# A nanobody interface with bacterial spermidine synthase

A tyrosine on a helix, close to the edge of a β-strand, marks this site on bacterial spermidine synthase, an enzyme of polyamine biosynthesis. The binder is a 123-residue nanobody. All structures and all changes in binding described here are computed predictions, and none has been checked by experiment.

Target sequence: MKKSFDHVLTESGFTILNFMEHFFQPQGYTAIWLLGESHFALHTFPEENKTYIELSSCNEQMYDLFIKLIKLPVLKES

Starting nanobody: EVQLVESGGGVVQPGGSLRLSCAASGFTSSDYNSYWYRQAAGIERELIAAILTDGETVYVDSVKGRFTISRDNSENTMYLQMNSLRAEDTGLYYCARMRGRRDDGRGRFIIIWGQGTLVTVSS

Co-folded model of the target and the binder:
Amino acid sequence: MKKSFDHVLTESGFTILNFMEHFFQPQGYTAIWLLGESHFALHTFPEENKTYIELSSCNEQMYDLFIKLIKLPVLKES
Amino acid sequence: EVQLVESGGGVVQPGGSLRLSCAASGFTSSDYNSYWYRQAAGIERELIAAILTDGETVYVDSVKGRFTISRDNSENTMYLQMNSLRAEDTGLYYCARMRGRRDDGRGRFIIIWGQGTLVTVSS
């Protein structure tokens, strides 16, 4: 999961400055990527079968490209 | 509250066909991208097909020409028609839907997962 999002973020033009993650007991995962002038966050709630993602960016072109690419990252890993 | 329920999994011989269904309860919106993923034992869950809100479909090379994703928005149901099944198609199949909202330069997305339906291809 992290590897796929690292790829999508860098392909969109973002620079990843730092990364933090935490695995909860008995389940659940939280991660945040610190980007140049923005952030990307991922939160899983397996007990509710939901995953929340958030991308904050003032660069509209990078943001739009990220949205297009997020549907492709898993497809490129055949 | 939104829930996804997959059905249609089972045991088939190589070369056989199955049709998977993914029913959503609690909403009828067509503004979600819809996805099928599969997970073989010991392998990370992989995307195999998607149908976007505009109707565009995307497939990975390993299933292209054999699998067809479709949807019926009036029934709030998505399908995966699987033909010419191979042993390598064995795995747990999940449907997923992603809803996005953009607000003041922030994109917030929720991905909703189903529980999975097992497909076993064996002779």
């Amino acid at each position: 999961m992290k590897k796929s999002f690292d790829h999508v973020l860098t392909e969109s033009g973002f620079t990843i400055l730092n990364f933090m993650e935490h695995f909860f007991q008995p389940q659940g995962y939280t991660a945040i990527w610190l980007l140049g002038e923005s952030h990307f966050a991922l939160h899983t709630f397996p007990e509710e079968n939901k995953t929340y993602i958030e991308l904050s960016s003032c660069n509209e072109q990078m943001y739009d490209l990220f949205i297009k690419l997020i549907k492709l990252p898993v497809l490129k890993e055949s | 509250e939104v829930q996804l329920v997959e059905s249609g999994g089972g045991v088939v011989q190589p070369g056989g066909s199955l049709r998977l269904s993914c029913a959503a309860s609690g909403f009828t919106s067509s503004d979600y991208n819809s996805y099928w993923y599969r997970q073989a034992a010991g392998i990370e869950r992989e995307l195999i097909a998607a149908i976007l809100t505009d109707g565009e479909t995307v497939y990975v090379d390993s299933v292209k020409g054999r699998f067809t994703i479709s949807r019926d928005n009036s029934e709030n149901t998505m399908y995966l028609q699987m033909n010419s099944l191979r042993a390598e198609d064995t795995g747990l199949y999940y449907c997923a839907r992603m809803r996005g909202r953009r607000d003041d330069g922030r994109g917030r997305f929720i991905i909703i997962w189903g529980q999975g339906t097992l497909v076993t291809v064996s002779s």

Numbering is sequential along each chain and follows no antibody convention. In the starting model, the binder's CDR3 loop and the framework just after it form backbone hydrogen bonds along the target strand from Asn49 to Ser57. Beside this strand, the target helix presents the tyrosine, Tyr63, along with Asp64, Ile67 and Lys71. Each step applies one or more swaps to the current lead, the best design so far, and is judged against it.

## CDR3 and its neighbors between strand and helix

Step 1 makes p.Gly105Ala in CDR3, where the glycine shares a backbone hydrogen bond with target Ser57. The swap is predicted to be tolerated, without gain, and the starting design remains the current lead. Alanine keeps the bond, and its methyl group finds no partner.

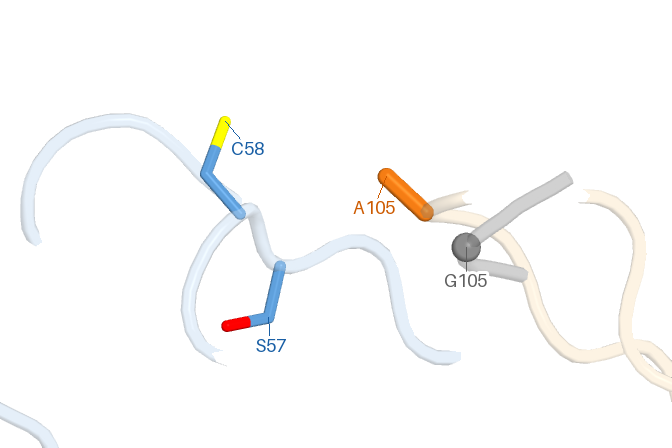
The p.Gly105Ala swap near target Ser57 and Cys58, with the old side chain in gray, the new one in orange and target residues in blue. In every panel, a dashed line is a polar contact in that particular model; the discussion ignores those that don't recur across predictions.

Step 2 puts a polar side chain on the same partner of target Ser57, with p.Gly105Asn. Predicted binding is about the same, and the swap is not kept. The backbone bond survives while the pose shifts and binder Arg106 gains a salt bridge to target Glu54, apparently to no net benefit.

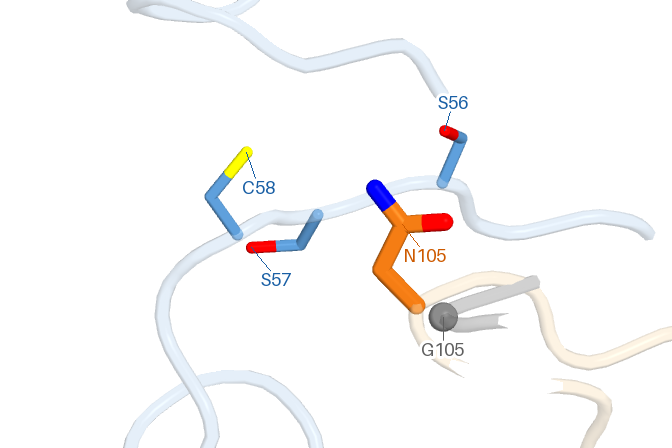
The p.Gly105Asn swap with target Ser56, Ser57 and Cys58.

In step 3, p.Arg106Gly removes a CDR3 side chain that rests against target Ser56. The variant is predicted to bind about as well, so the current lead stands. Glycine only grazes target Leu55, Ser56 and Tyr63, and binder Ile111 loses its packing against target Thr51. The arginine seems to contribute little in this design.

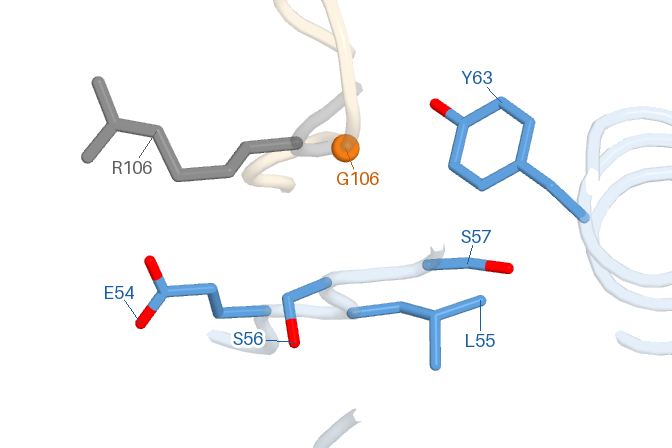
The p.Arg106Gly swap with target Glu54 through Ser57 and Tyr63.

Step 4 combines p.Asn33Asp + p.Gly107Ala. Asn33, in CDR1, has no stable target contact, while Gly107, in CDR3, hydrogen-bonds through its backbone to target Leu55 and Tyr63. The pair is predicted to bind far better and becomes the current lead. Asp33 forms a salt bridge with target Lys71, and Ala107 keeps the Leu55 bond while leaning on Tyr63. Binder Tyr35 and Met98 also engage target Lys71, and binder Leu52 meets target Leu72. Both a complementary charge and a methyl group against an aromatic ring could help, but their contributions cannot be separated.

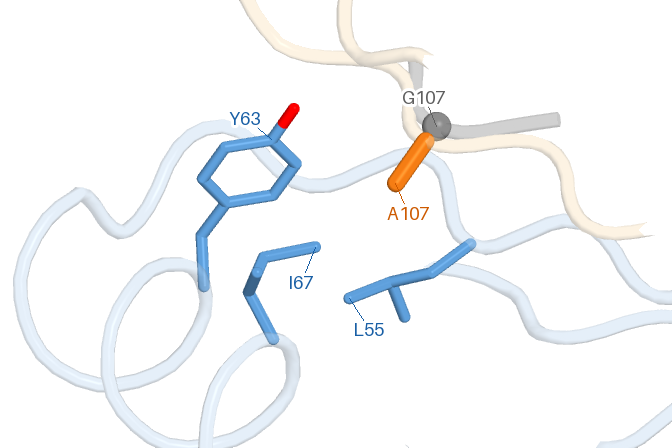
The p.Gly107Ala swap with target Leu55, Tyr63 and Ile67.

Step 5, p.Ile112Val, shortens a CDR3 residue in marginal contact with target Asn49. Predicted binding is essentially unchanged, and isoleucine stays. Valine is just as peripheral, which probably explains the indifference, although binder Leu47 picks up a contact with target Val74.

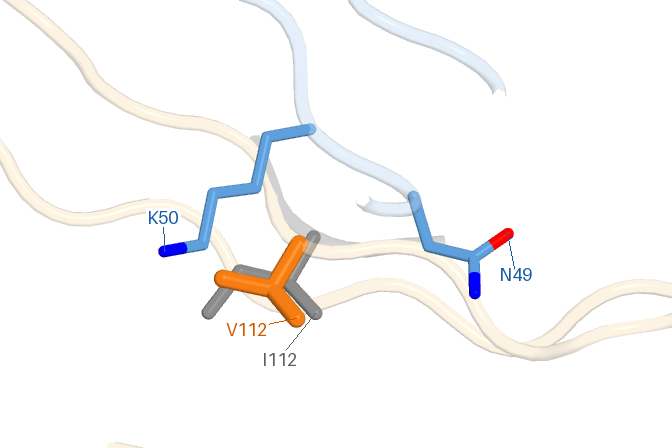
The p.Ile112Val swap beside target Asn49 and Lys50.

Step 6 introduces p.Gly105Tyr at the CDR3 glycine whose backbone pairs with target Ser57. This variant is a better predicted binder and is carried forward. Tyrosine preserves the pairing and lies against target Cys58, while the salt bridge from binder Asp33 to target Lys71 drops out. The ring plausibly reaches surface that the smaller alanine and asparagine cannot cover.

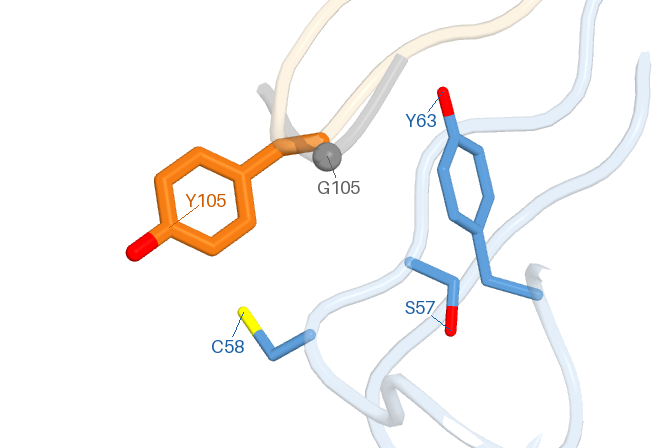
The p.Gly105Tyr swap with target Ser57, Cys58 and Tyr63.

## The helical side and its surroundings

In step 7, p.Asp33Trp replaces the CDR1 aspartate, which now only brushes target Lys71. Predicted binding is weaker, and aspartate is retained. Tryptophan does settle against Lys71, and binder Ile112 gains contact with target Lys50. A bulky neutral ring may suit the lysine's surroundings less well than a small acid, even one that is loosely engaged.

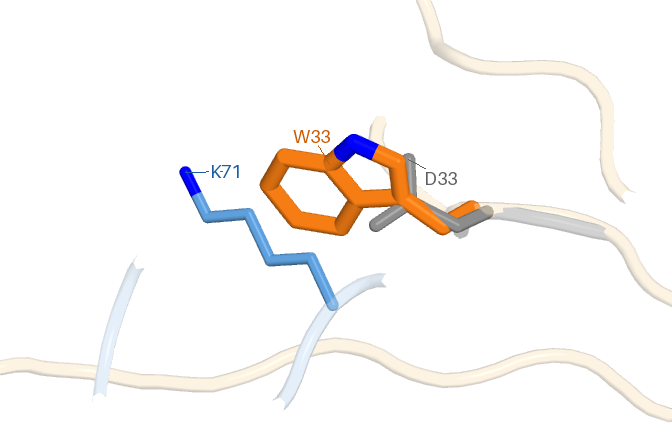
The p.Asp33Trp swap beside target Lys71.

Step 8 makes p.Ser29Ile at a CDR1 position with no lasting hold on the target. The swap is predicted to be damaging and is dropped. Isoleucine has no steady partner either. Elsewhere, binder Leu47, Ile110 and Gln115 lose contacts with target Leu75, Lys50 and Asn49, respectively, while binder Ile112 gains one with Lys50. Local contacts do not explain the result, though an indirect effect on loop shape is possible.

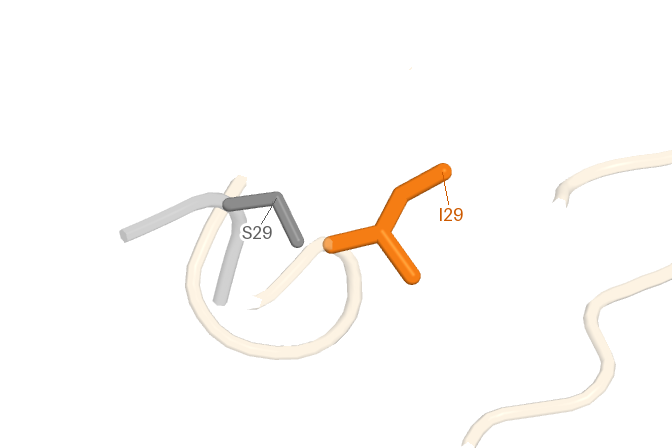
The p.Ser29Ile swap, with no target residue near enough to be drawn.

Step 9, p.Glu56Asp, trims a CDR2 side chain that lightly touches target Leu72. The result is a comparable predicted binder, and the current lead is unchanged. Aspartate keeps the charge and gives up a contact that was probably worth little.

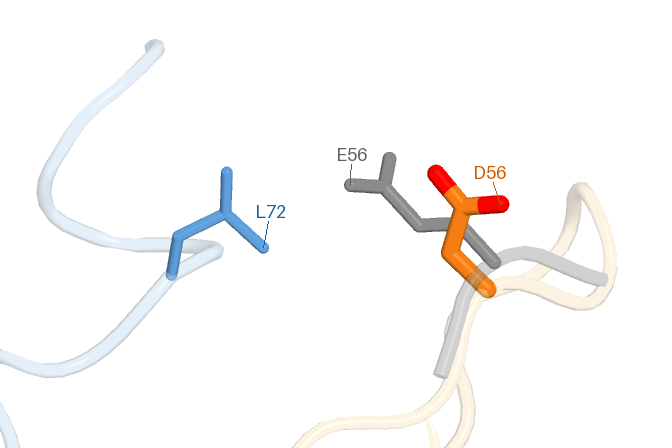
The p.Glu56Asp swap near target Leu72.

With p.Asp104Leu, step 10 makes a CDR3 residue at the fringe of target Tyr63 hydrophobic. Predicted binding hardly moves, and the swap is set aside. Leucine also only skims the ring, so its nonpolar surface presumably goes unused.

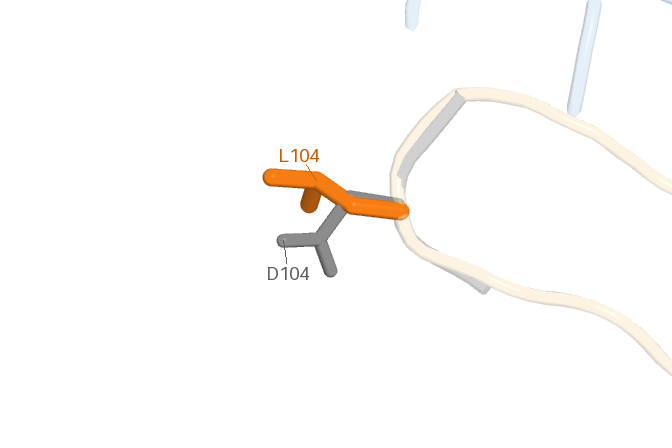
The p.Asp104Leu swap, with no target residue close enough to appear.

Step 11 makes p.Tyr35Ile in CDR1, where the tyrosine hydrogen-bonds to the backbone of target Lys71. The variant is predicted to bind far worse and is discarded. Isoleucine makes no stable target contact, binder Leu52 parts from target Leu72, and binder Leu47 and Val58 part from target Leu75. The long, hydroxyl-tipped tyrosine may pin the end of the helix and so hold the following target loop against these nonpolar residues.

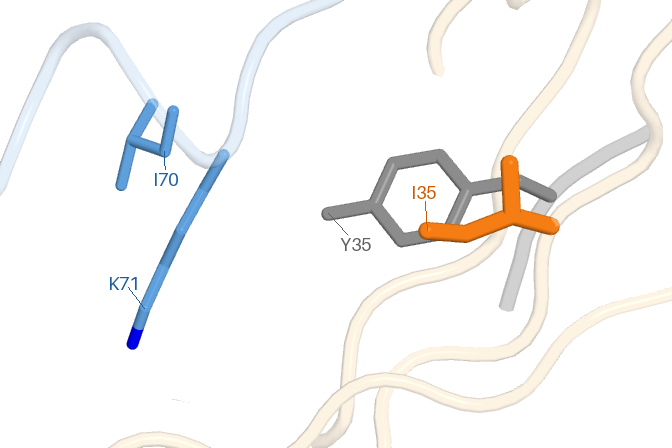
The p.Tyr35Ile swap with target Ile70 and Lys71.

## Side chains of the paired strands

Step 12 introduces p.Ile111His in CDR3, where isoleucine both pairs with the backbone of target Thr51 and presses against that residue. Predicted binding is much weaker, and isoleucine stays. Histidine keeps the backbone bond but not the packing. Binder Ile110 loses contact with target Tyr52, and binder Trp113 loses its hydrogen bond to Thr51. New contacts from binder Asp33 to target Lys71 and from binder Arg108 to target Tyr52 do not compensate. A flat, polar ring likely fits this spot less well than a branched aliphatic group.

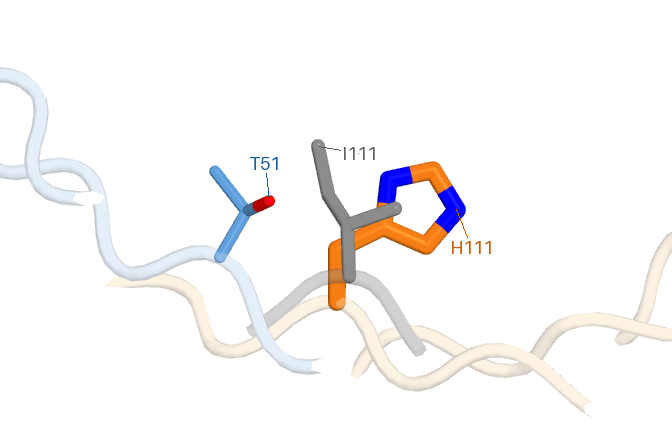
The p.Ile111His swap beside target Thr51.

Step 13 combines p.Tyr105Pro + p.Ile110Val in CDR3. Tyr105 bonds to the backbone of target Ser57 and touches Cys58, while Ile110 lies across target Lys50 and Tyr52. The outcome is a far poorer predicted binder, and neither swap is kept. Valine retains both partners, whereas proline loses those of the tyrosine and only grazes target Leu55. Binder contacts with target Leu75 and the bond from binder Asp103 to target Tyr63 also go, although the Asp33 salt bridge returns. Proline has no amide hydrogen to donate and restricts the backbone, making it the likelier cause, but this step alone cannot establish that.

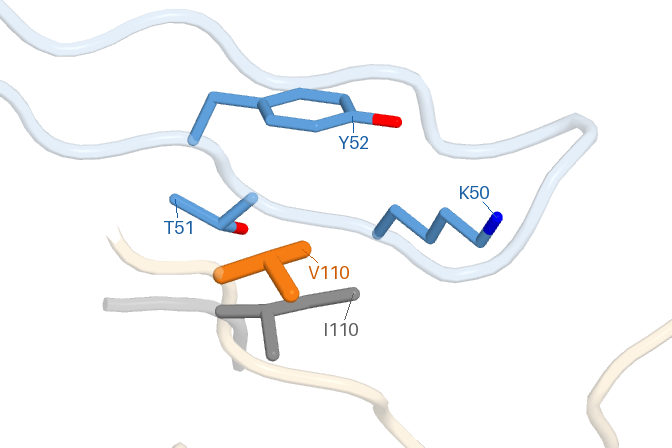
The p.Ile110Val swap with target Lys50, Thr51 and Tyr52.

In step 14, p.Arg106Ser + p.Arg108His replaces two CDR3 arginines that lie against target Glu54. In the current lead, Arg106 also forms a salt bridge with it and bonds through its backbone to target Tyr63. The pair is predicted to be damaging and is not adopted. Ser106 keeps only the Tyr63 bond, while His108 touches Glu54 and hydrogen-bonds to target Tyr52. Binder Asp33 and Tyr35 gain contacts with target Lys71. Losing positive charge around Glu54 may outweigh these additions, though neither swap can be blamed individually.

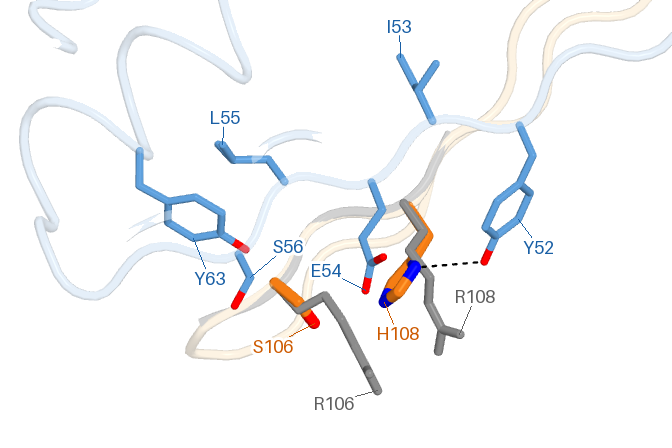
The p.Arg106Ser + p.Arg108His swaps with target Tyr52 through Ser56 and Tyr63.

Step 15, p.Phe109Trp, enlarges a CDR3 residue that pairs with the backbone of target Ile53 and sets its ring against Ile53 and Ile70. The swap is predicted to be advantageous and joins the current lead. Tryptophan keeps these contacts and extends to target Glu54, Leu55, Phe66 and Ile67. At target Lys71, binder Asp33 regains its salt bridge and Tyr35 adds packing as Met98 withdraws. The larger ring probably fills the hydrophobic groove between strand and helix more completely.

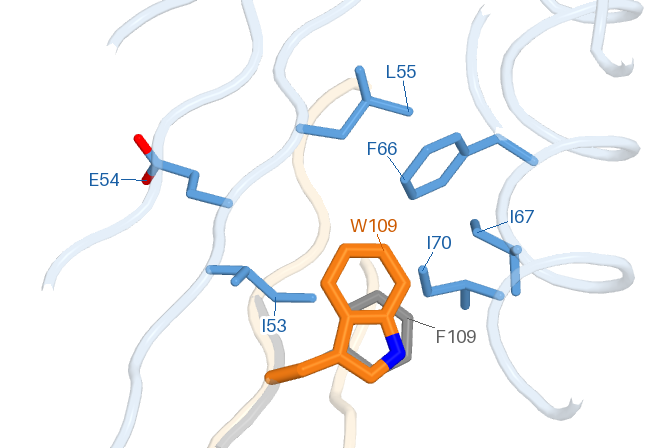
The p.Phe109Trp swap among target Ile53, Glu54, Leu55, Phe66, Ile67 and Ile70.

Step 16 applies p.Ile110Val alone, at the CDR3 residue spanning target Lys50 and Tyr52. The change is predicted to be tolerated but brings no gain, so isoleucine remains. Valine holds both contacts, though binder Trp109 loses touch with target Glu54. Despite the slightly different background, this supports proline as the main liability in step 13.

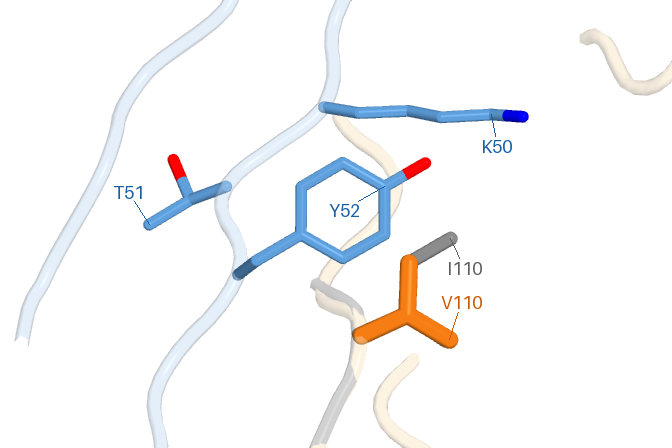
The p.Ile110Val swap next to target Lys50, Thr51 and Tyr52.

Step 17 makes p.Trp109Met at the CDR3 residue that bridges the target's strand and helix. Predicted binding is far weaker, and tryptophan is retained. Methionine keeps the backbone bond and still meets target Ile53, Ile67 and Ile70, but not Glu54, Leu55 or Phe66. Among other rearrangements, binder Arg106 loses its salt bridge to target Glu54 and binder Ile111 its packing against target Thr51. A slender, flexible chain seems unable to fill the groove as a broad aromatic ring does.

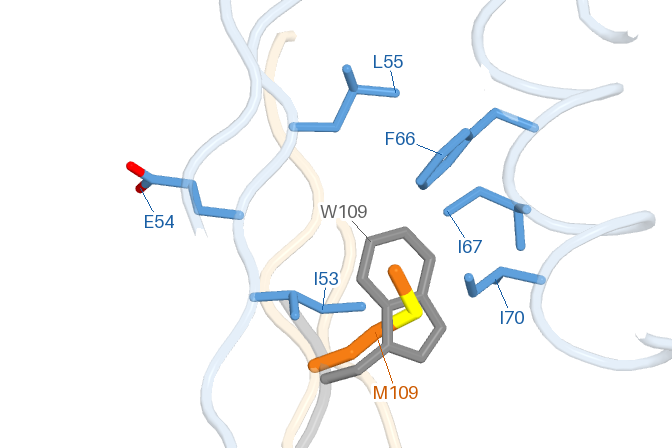
The p.Trp109Met swap among target Ile53, Glu54, Leu55, Phe66, Ile67 and Ile70.

## The interface as a whole

The best design overall comes from step 15. It carries p.Asn33Asp + p.Gly105Tyr + p.Gly107Ala + p.Phe109Trp and is predicted to bind far better than the starting nanobody, with a confidently modelled interface.

Final nanobody: EVQLVESGGGVVQPGGSLRLSCAASGFTSSDYDSYWYRQAAGIERELIAAILTDGETVYVDSVKGRFTISRDNSENTMYLQMNSLRAEDTGLYYCARMRGRRDDYRARWIIIWGQGTLVTVSS

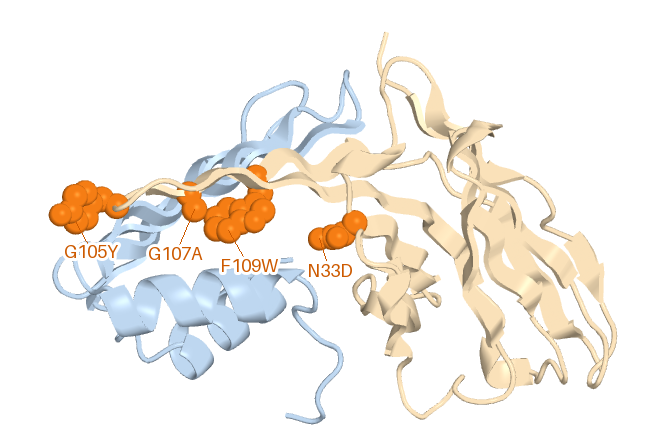
The whole final complex, with the target in pale blue, the binder in pale orange and side chains that differ from the start as orange spheres.

The predictions favor a binder that pairs with the target strand through the backbones of positions 105, 107, 109, 111 and 113. Along this stretch, they prefer a large aromatic residue at 109 for the groove, a branched aliphatic residue at 111 against target Thr51, and either isoleucine or valine at 110. Tyrosine is the best residue tried at 105, although its contact with target Cys58 is absent from the final model. Positive charge near target Glu54, supplied by binder Arg106 and Arg108, appears worth keeping.

On the helical side, the models favor binder Tyr35 bonded to the backbone of target Lys71. Binder Asp33 near that lysine and Ala107 against target Tyr63 are favored as a pair, though the salt bridge comes and goes between models. The swaps tried at peripheral binder positions 56, 104 and 112 make little predicted difference. The predictions argue against tryptophan at 33, isoleucine at 29 or 35, methionine at 109, histidine at 111 and, most likely, proline at 105, where the backbone pairs with the target.